# Side-chain recognition between a minibinder and a polyketide cyclase

The target, a polyketide cyclase from Actinomycetes: MLTVEVTEVIACTPDELLEFAMDPERYAEVDTKIRPVVWVRREGNVTEFKFRSKLAGLPGPPTVSRMTLTPGKRVDVALAPPPANKMTRLASNFTASFVCTPVDGGTQLVRTLNFDFKPFIGWLAEPMLRKWLNKDVRDEVRLAKAYLERDRT

The starting design, a 67-residue minibinder: NPSSSSSSSEIIKIFIQIVISFAEEAKAVLEADKEAADEDDEEEYEEAIEEYFDVVRFLLLLLLRSL

In silico complex, binder last:
Amino acid sequence: MLTVEVTEVIACTPDELLEFAMDPERYAEVDTKIRPVVWVRREGNVTEFKFRSKLAGLPGPPTVSRMTLTPGKRVDVALAPPPANKMTRLASNFTASFVCTPVDGGTQLVRTLNFDFKPFIGWLAEPMLRKWLNKDVRDEVRLAKAYLERDRT
Amino acid sequence: NPSSSSSSSEIIKIFIQIVISFAEEAKAVLEADKEAADEDDEEEYEEAIEEYFDVVRFLLLLLLRSL
């Protein structure tokens, strides 16, 4: 399993951060891995969205993710269940999270991504993707911080 | 360059085995869907085939970047 984790303090509330995460069309401005977003559907604290995935500049399969908001605390991300992602699920599983803790100066974000590739596919993919994802997710969170702090009025 | 081909050949053989294994599993999923067939299944079937080729394309591109 390939896990990437980045921690940052952002001068915003947990609700502001988590609602940004729950809005994939806005979040795609800071996250190249989910561009372009094809459609978004939100019902309450659950967002599903389809996107064309991109990893290390390489186009991946179309993917449908489901995000679940726990207000003020976290967003959890997983692949949407069948009939979505039938073929992608044969090669890998994906989970992720945004976890917020109130701190002096704002909100501490812990951003985690987990890629669980099938063993032979993992052997091929993980060495290169580990290096790229560590940098990409640090850049993603840095851009998210800049985005969220820009319009503080 | 012949010397680099020899090492790449072994990686390519492993990649081919990965794709064959993925294709066999994908075929089993598609055959199971046929047995449950209705009109909605046909559209999902076509989308699953497109997704299959996109996964294989990603794996190929990943291999080429890794060489």
């Amino acid at each position: 399993m390939l896990t990437v984790e980045v921690t940052e303090v952002i001068a915003c509330t947990p609700d502001e951060l988590l609602e940004f995460a729950m809005d994939p069309e806005r979040y795609a401005e800071v996250d190249t891995k989910i561009r372009p977003v094809v459609w978004v559907r939100r019902e309450g604290n659950v967002t599903e969205f389809k996107f064309r995935s991109k990893l290390a500049g390489l186009p991946g399969p179309p993917t449908v993710s489901r995000m679940t908001l726990t207000p003020g605390k976290r967003v959890d991300v997983a692949l949407a269940p069948p009939p979505a992602n039938k073929m992608t699920r044969l090669a890998s599983n994906f989970t992720a999270s945004f976890v917020c803790t109130p701190v002096d100066g704002g909100t501490q974000l812990v951003r985690t991504l987990n890629f669980d590739f099938k063993p032979f596919i993992g052997w091929l993919a993980e060495p290169m993707l580990r290096k790229w994802l560590n940098k990409d997710v640090r850049d993603e969170v840095r851009l998210a911080k800049a985005y969220l702090e820009r319009d503080r009025t | 360059n012949p010397s680099s081909s020899s090492s790449s050949s072994e990686i390519i053989k492993i990649f081919i085995q990965i794709v064959i294994s993925f294709a066999e599993e994908a075929k089993a999923v598609l055959e199971a869907d046929k047995e449950a067939a209705d009109e909605d299944d046909e559209e999902e079937y076509e989308e699953a085939i497109e997704e299959y080729f996109d996964v294989v394309r990603f794996l190929l591109l990943l291999l080429l970047r890794s060489l």

The target's site included two largely nonpolar helical patches, one around Met87 and Leu90 and another from Phe120 to Leu129. Beside them lay strand residues, including Arg52, Leu55 and Leu58 to Pro62. The binder met this surface with two helices.

All structures and binding effects described here came from computation, not experiment. Each variant carried substitutions in the binder and was compared with the baseline, the best design up to that point.

## 1. Phe22 to Arg and Arg65 to Gln

This pair was predicted to be severely damaging, and the variant could not be placed reliably. Phe22 had rested against the target's Met87 and Leu90, an unpromising environment for a charge. Arg65 had hydrogen-bonded to the backbone of target Ala56 while lying along Leu58 and Met128. Either loss could have been responsible.

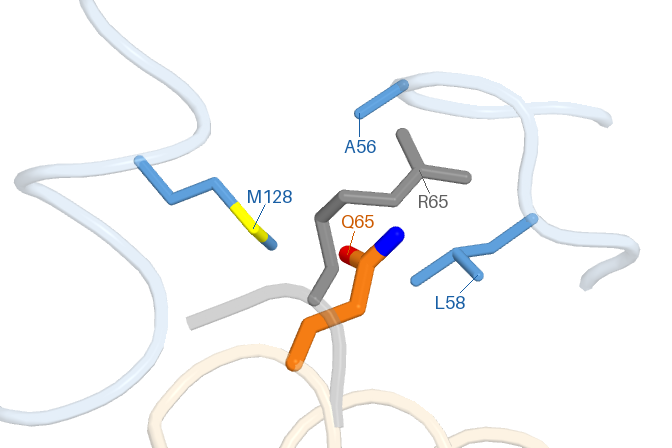
Arg65 to Gln near target Ala56, Leu58 and Met128, with the old side chain gray, the new one orange and target residues blue. In every panel, a dashed line is a polar contact in that particular model; the text goes by what most predictions agree on, which may be fewer bonds.

## 2. Ile18 to Val

Predicted affinity rose, and this variant became the baseline. Valine, one carbon smaller, kept the first helix in contact with the target's Phe120 and Ile121, while binder Leu62 lost touch with target Met128. The contacts did not explain the gain.

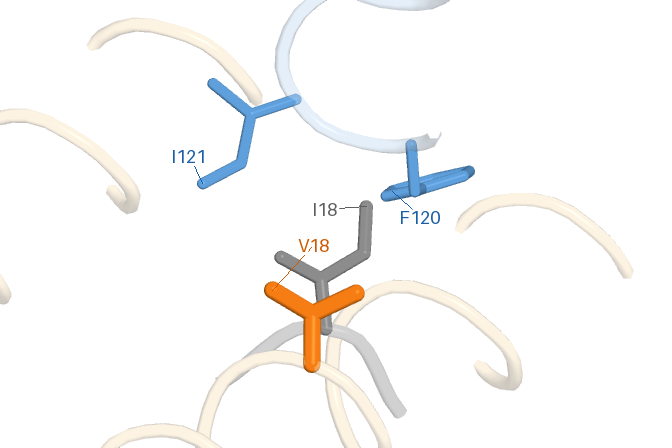
Ile18 to Val beside target Phe120 and Ile121.

## 3. Glu51 to Asp

Computed binding went down sharply, leaving no dependable model of the complex. From the second helix, Glu51 had touched the target's Asn85 and Met87 and hydrogen-bonded to the backbone of Lys86, Met87 and Thr88, as well as the Thr88 side chain. Aspartate carries the same charge one methylene closer to its own backbone, and probably could not reach these partners.

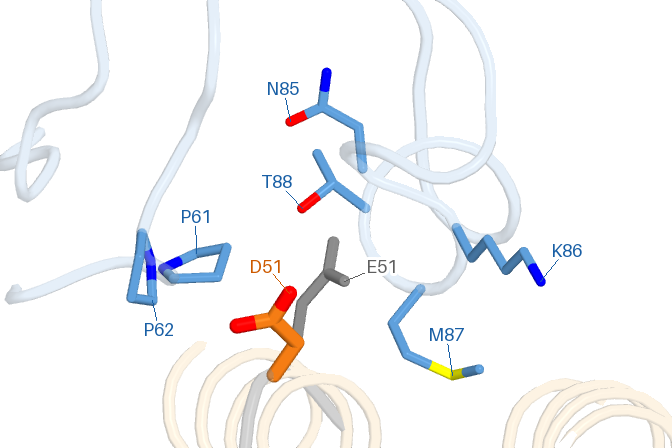
Glu51 to Asp with target Asn85 to Thr88, Pro61 and Pro62.

## 4. Ile11 to Glu and Leu62 to Gln

The variant was a far poorer predicted binder, of uncertain placement. Ile11 had touched the target's Trp123, and Leu62 its Leu58 and Ala125. Polar groups pay to shed water and gain little from such nonpolar partners, a plausible cost at either position.

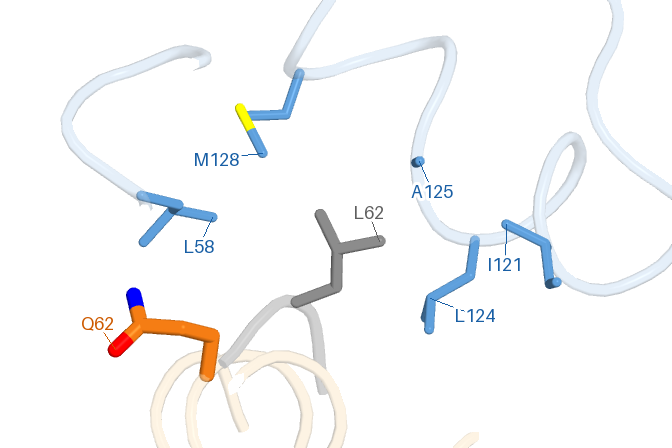
Leu62 to Gln, laid onto the earlier pose, among target Leu58, Ile121, Leu124, Ala125 and Met128.

## 5. Phe15 to Lys and Ala48 to Gln

Together these were predicted to be helpful, and both entered the baseline. Phe15 had only grazed the target's Phe120, whereas lysine lay against Trp123 and Leu124, presumably using its hydrocarbon stem. Gln48 made fuller contact with target Met87 than alanine had.

Elsewhere, binder Glu50 gained a salt bridge to target Arg52, and binder Phe22 traded target Met87 for Ile121. The binder's Glu25 and Ala26 drew away from target Leu90 and Met87, respectively. Neither substitution could be credited alone.

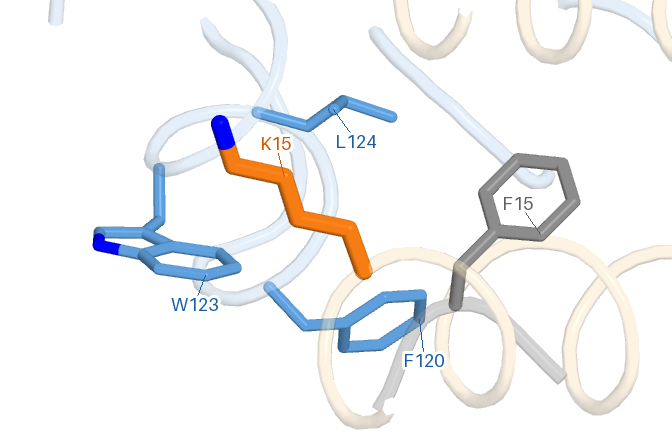
Phe15 to Lys beside target Phe120, Trp123 and Leu124.

## 6. Glu51 to Met and Tyr52 to Ile

Predicted affinity fell steeply, and no trustworthy binding mode emerged. Both original residues had touched the target's Met87. Methionine has roughly glutamate's reach but cannot reproduce its hydrogen bonds, a likely cause, although losing the Tyr52 ring may have contributed.

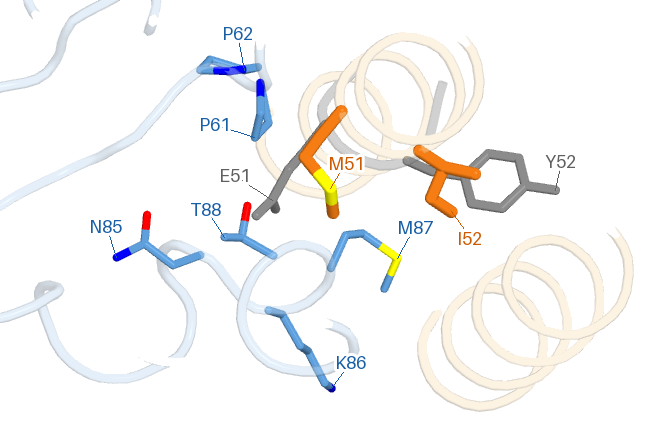
Glu51 to Met and Tyr52 to Ile, laid onto the earlier pose, near target Asn85 to Thr88, Pro61 and Pro62.

## 7. Phe58 to Pro

Proline was predicted to be very harmful, and the binder's position became uncertain. Phe58 had covered the target's Leu55, Leu58 and Gly60. The substitution removed that broad ring and a backbone hydrogen-bond donor, so it probably both emptied the contact and disturbed the second helix.

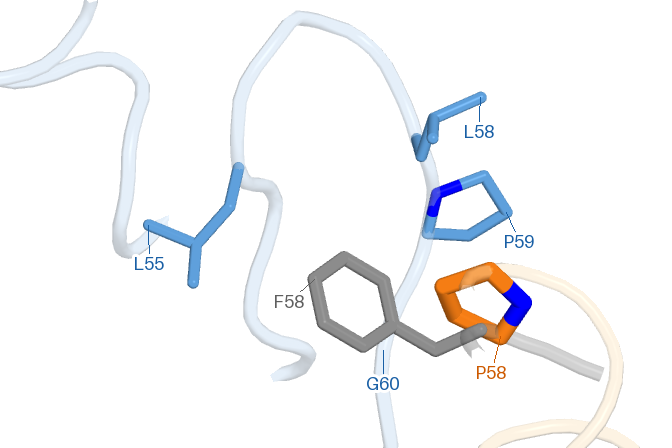
Phe58 to Pro against target Leu55, Leu58, Pro59 and Gly60.

## 8. Glu51 to Asp and Arg65 to Lys

Computed binding dropped a long way. Lys65 preserved arginine's contacts, including the hydrogen bond to target Ala56. Asp51, however, touched only target Met87 and made none of glutamate's hydrogen bonds, and binder Glu50 lost its salt bridge. As in variant 3, the shortened acid seemed the likely cause.

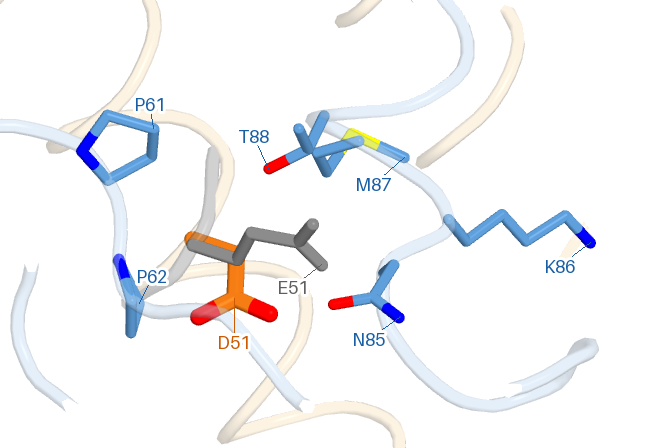
Glu51 to Asp near target Pro61, Pro62 and Asn85 to Thr88.

## 9. Arg57 to Tyr and Leu63 to Tyr

These substitutions gave a much poorer predicted binder with no well-defined orientation. Arg57 had leaned on the target's Pro59, while Leu63 only brushed Leu124. A bulky ring may have fitted badly at either position, but these modest contacts offered no clear explanation.

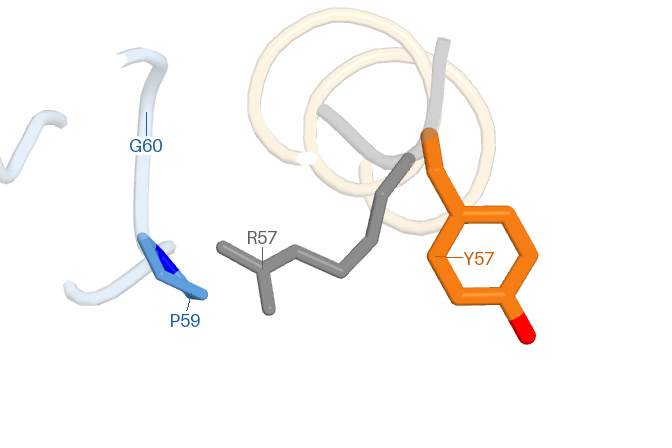
Arg57 to Tyr, laid onto the earlier pose, beside target Pro59 and Gly60.

## 10. Ser7 to Glu and Glu51 to Asp

The combination was predicted to be highly damaging. Position 7 had no persistent target contact with either residue. Asp51 again retained only target Met87, and the bridge from binder Glu50 to target Arg52 disappeared, again suggesting that charge could not compensate for lost reach.

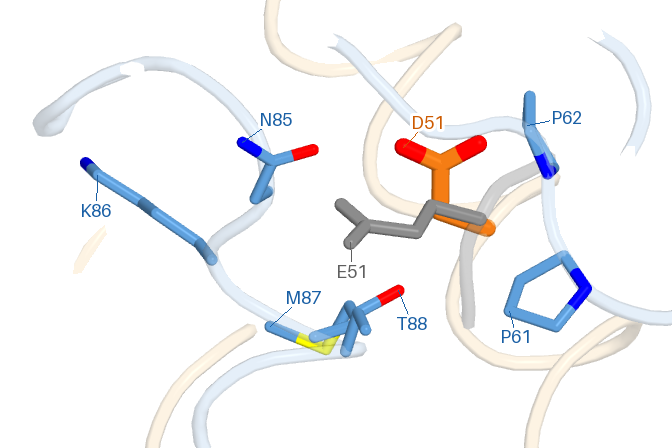
Glu51 to Asp alongside target Asn85 to Thr88, Pro61 and Pro62.

## 11. Glu51 to Ser

With serine, predicted affinity fell heavily. The residue still touched the target's Met87, but the hydrogen bonds to Lys86, Met87 and Thr88 were gone. A small hydroxyl group apparently could not replace a carboxylate on a longer arm.

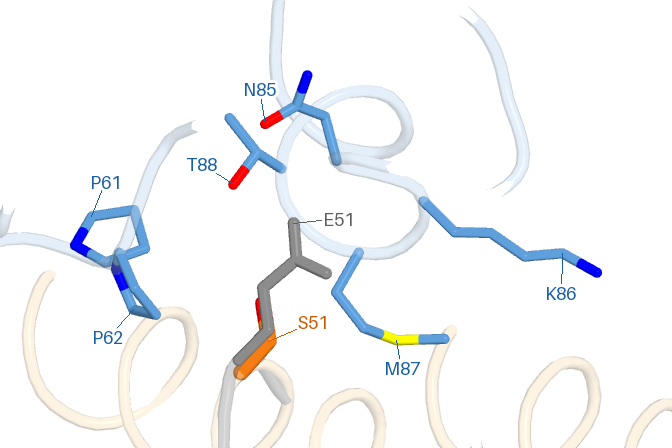
Glu51 to Ser facing target Asn85 to Thr88, with Pro61 and Pro62.

## 12. Glu25 to Asp

This substitution was predicted to be harmless, without improving on the baseline. Glu25 by then only skimmed the target's Leu90, and aspartate made no lasting contact. Shortening an acid seemed to cost little where it held no hydrogen-bond network.

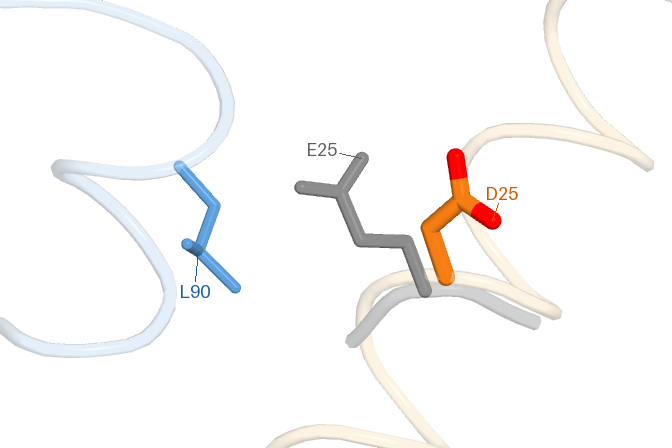
Glu25 to Asp near target Leu90.

## 13. Ser3 to Leu and Leu62 to Ile

Computed binding went up, and both substitutions were carried forward. Position 3 made no sustained target contact before or after. Leu62 had been touching the target's Leu58, Ala125 and Met128; isoleucine kept these and added Leu124 and Leu129. Its different branching may have suited this nonpolar surface better, although it was not tested alone.

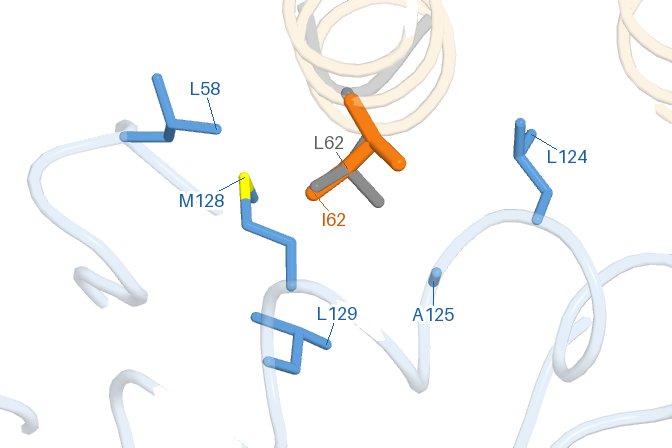
Leu62 to Ile among target Leu58, Leu124, Ala125, Met128 and Leu129.

## 14. Ser21 to Asn

Predicted affinity stayed about level, and the baseline was retained. Neither small polar residue engaged the target consistently from this position in the first helix.

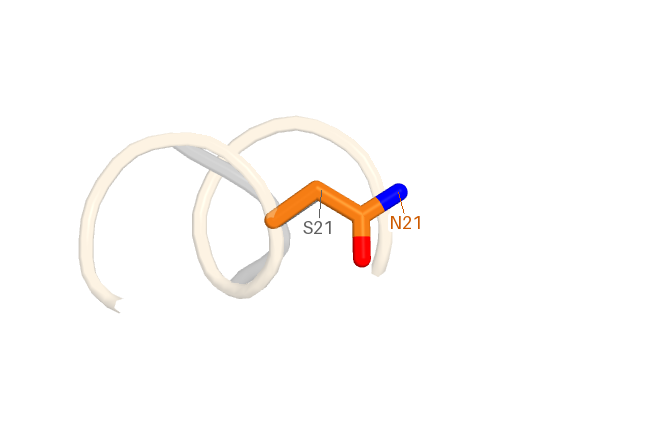
Ser21 to Asn, with no target residue close enough to be drawn.

## 15. Phe22 to Ile and Glu50 to Asp

The pair was predicted to be strongly harmful, and the complex could not be modelled with confidence. Phe22 had spanned the target's Leu90, Ala91 and Ile121, linking both helical patches, while Glu50 paired with target Arg52. Each replacement kept the general chemistry but shortened the reach, and either could have mattered.

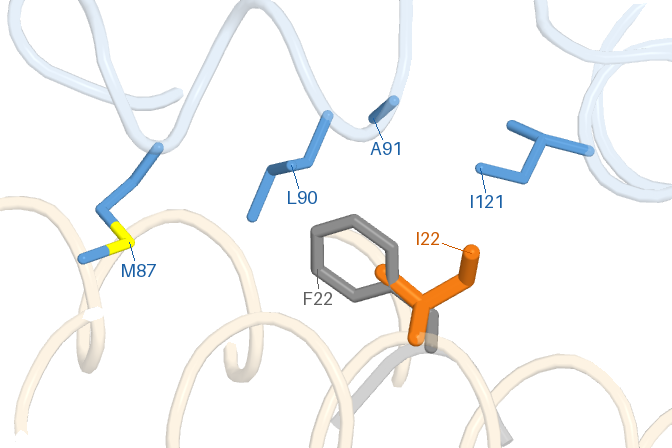
Phe22 to Ile among target Met87, Leu90, Ala91 and Ile121.

## 16. Glu50 to Tyr and Phe58 to Tyr

This variant was a poorer predicted binder. Tyr50 gave up the salt bridge to target Arg52 and found no stable partner. Tyr58 stayed against target Leu58 and Gly60, added Pro59, and exchanged nonpolar contact with Leu55 for a hydrogen bond to its backbone.

Binder Glu47 gained a salt bridge to target Lys50, and binder Arg57 a hydrogen bond to the backbone of target Pro59. However, the binder's Arg57 and Leu61 lost their packing with that proline, and its Ile62 left target Leu58. The new polar bonds apparently did not repay the losses.

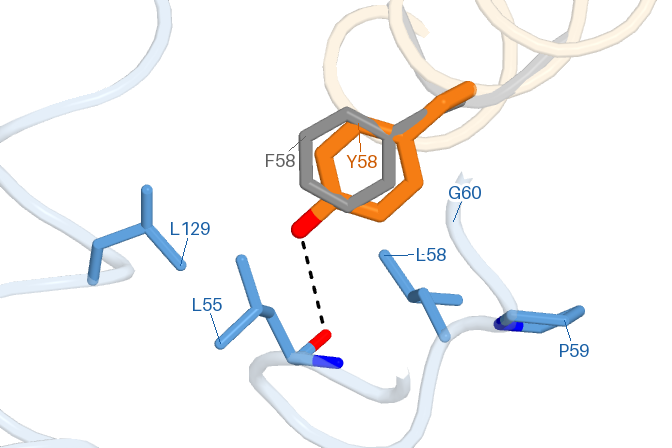
Phe58 to Tyr with target Leu55, Leu58, Pro59, Gly60 and Leu129.

## 17. Phe22 to Leu and Glu51 to Gln

Computed binding went down markedly, and the binding mode was left in doubt. Leucine offered less surface than Phe22 had presented to the target's Leu90, Ala91 and Ile121. Glutamine matched Glu51 in length but lacked its charge and replaced an acceptor oxygen with a donor group, probably a poor match for the target's backbone NH groups. The two effects could not be separated.

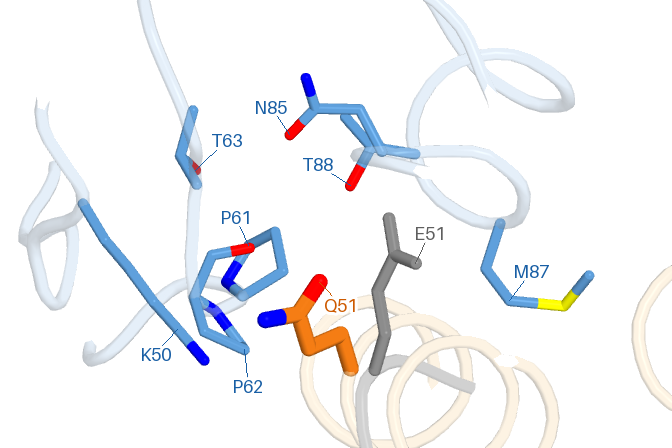
Glu51 to Gln, laid onto the earlier pose, near target Lys50, Pro61 to Thr63, Asn85, Met87 and Thr88.

## 18. Glu47 to Asp and Arg65 to Lys

These were predicted to be tolerated, with no clear gain, and were not kept. Either acid at position 47 made only marginal contact with target Lys50. Lys65 still lay along the target's Leu58 and Met128 but lacked the hydrogen bond to Ala56, suggesting that this bond was dispensable.

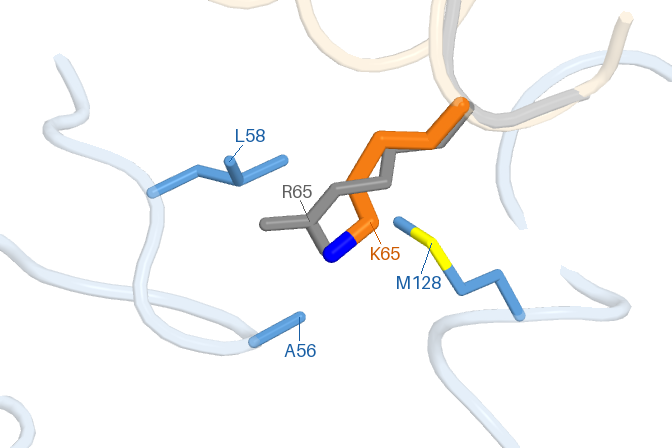
Arg65 to Lys beside target Ala56, Leu58 and Met128.

## The final design and the target's preferences

The best design was variant 13: NPLSSSSSSEIIKIKIQVVISFAEEAKAVLEADKEAADEDDEEEYEEQIEEYFDVVRFLLLILLRSL

It combined Ser3 to Leu, Phe15 to Lys, Ile18 to Val, Ala48 to Gln and Leu62 to Ile. It was a far better predicted binder than the starting design, with a confidently modelled interface.

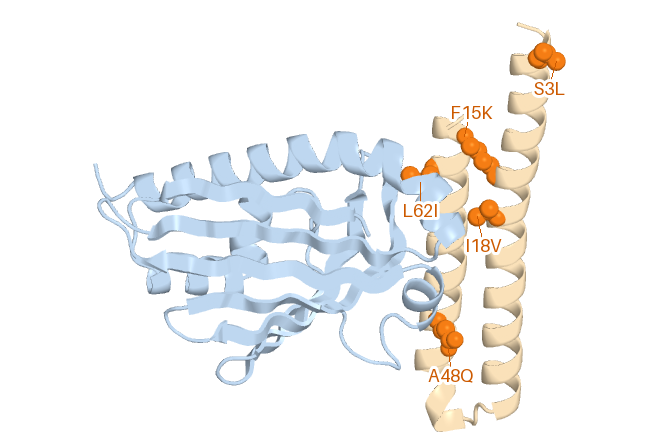
The final complex, with the target pale blue, the binder pale orange and side chains that differ from the start as orange spheres.

The predictions most clearly favored glutamate at binder position 51, hydrogen-bonded to the start of the target's Lys86 to Thr88 helical segment. Every variant that replaced it fared far worse, including single substitutions to Asp and Ser.

Around this anchor, the predictions favored well-fitted nonpolar contacts: Val18 against target Phe120 and Ile121, and Phe58 over target Leu55, Leu58 and Gly60. On evidence from paired substitutions, they also favored Phe22 between the helical patches, Ile62 against target Leu58 and the Leu124 to Leu129 stretch, and Ile11 at target Trp123. The long side chains of Lys15 and Gln48 suited the target's Trp123 and Met87, respectively, and Glu50 supplied a salt bridge to target Arg52. Conservative changes at binder positions 21, 25, 47 and 65 made little predicted difference.

The changes to avoid, by these predictions, were shortening or neutralizing Glu51 and placing proline at position 58, and probably also removing the Phe22 ring or setting polar groups into the nonpolar contacts at positions 11 and 62.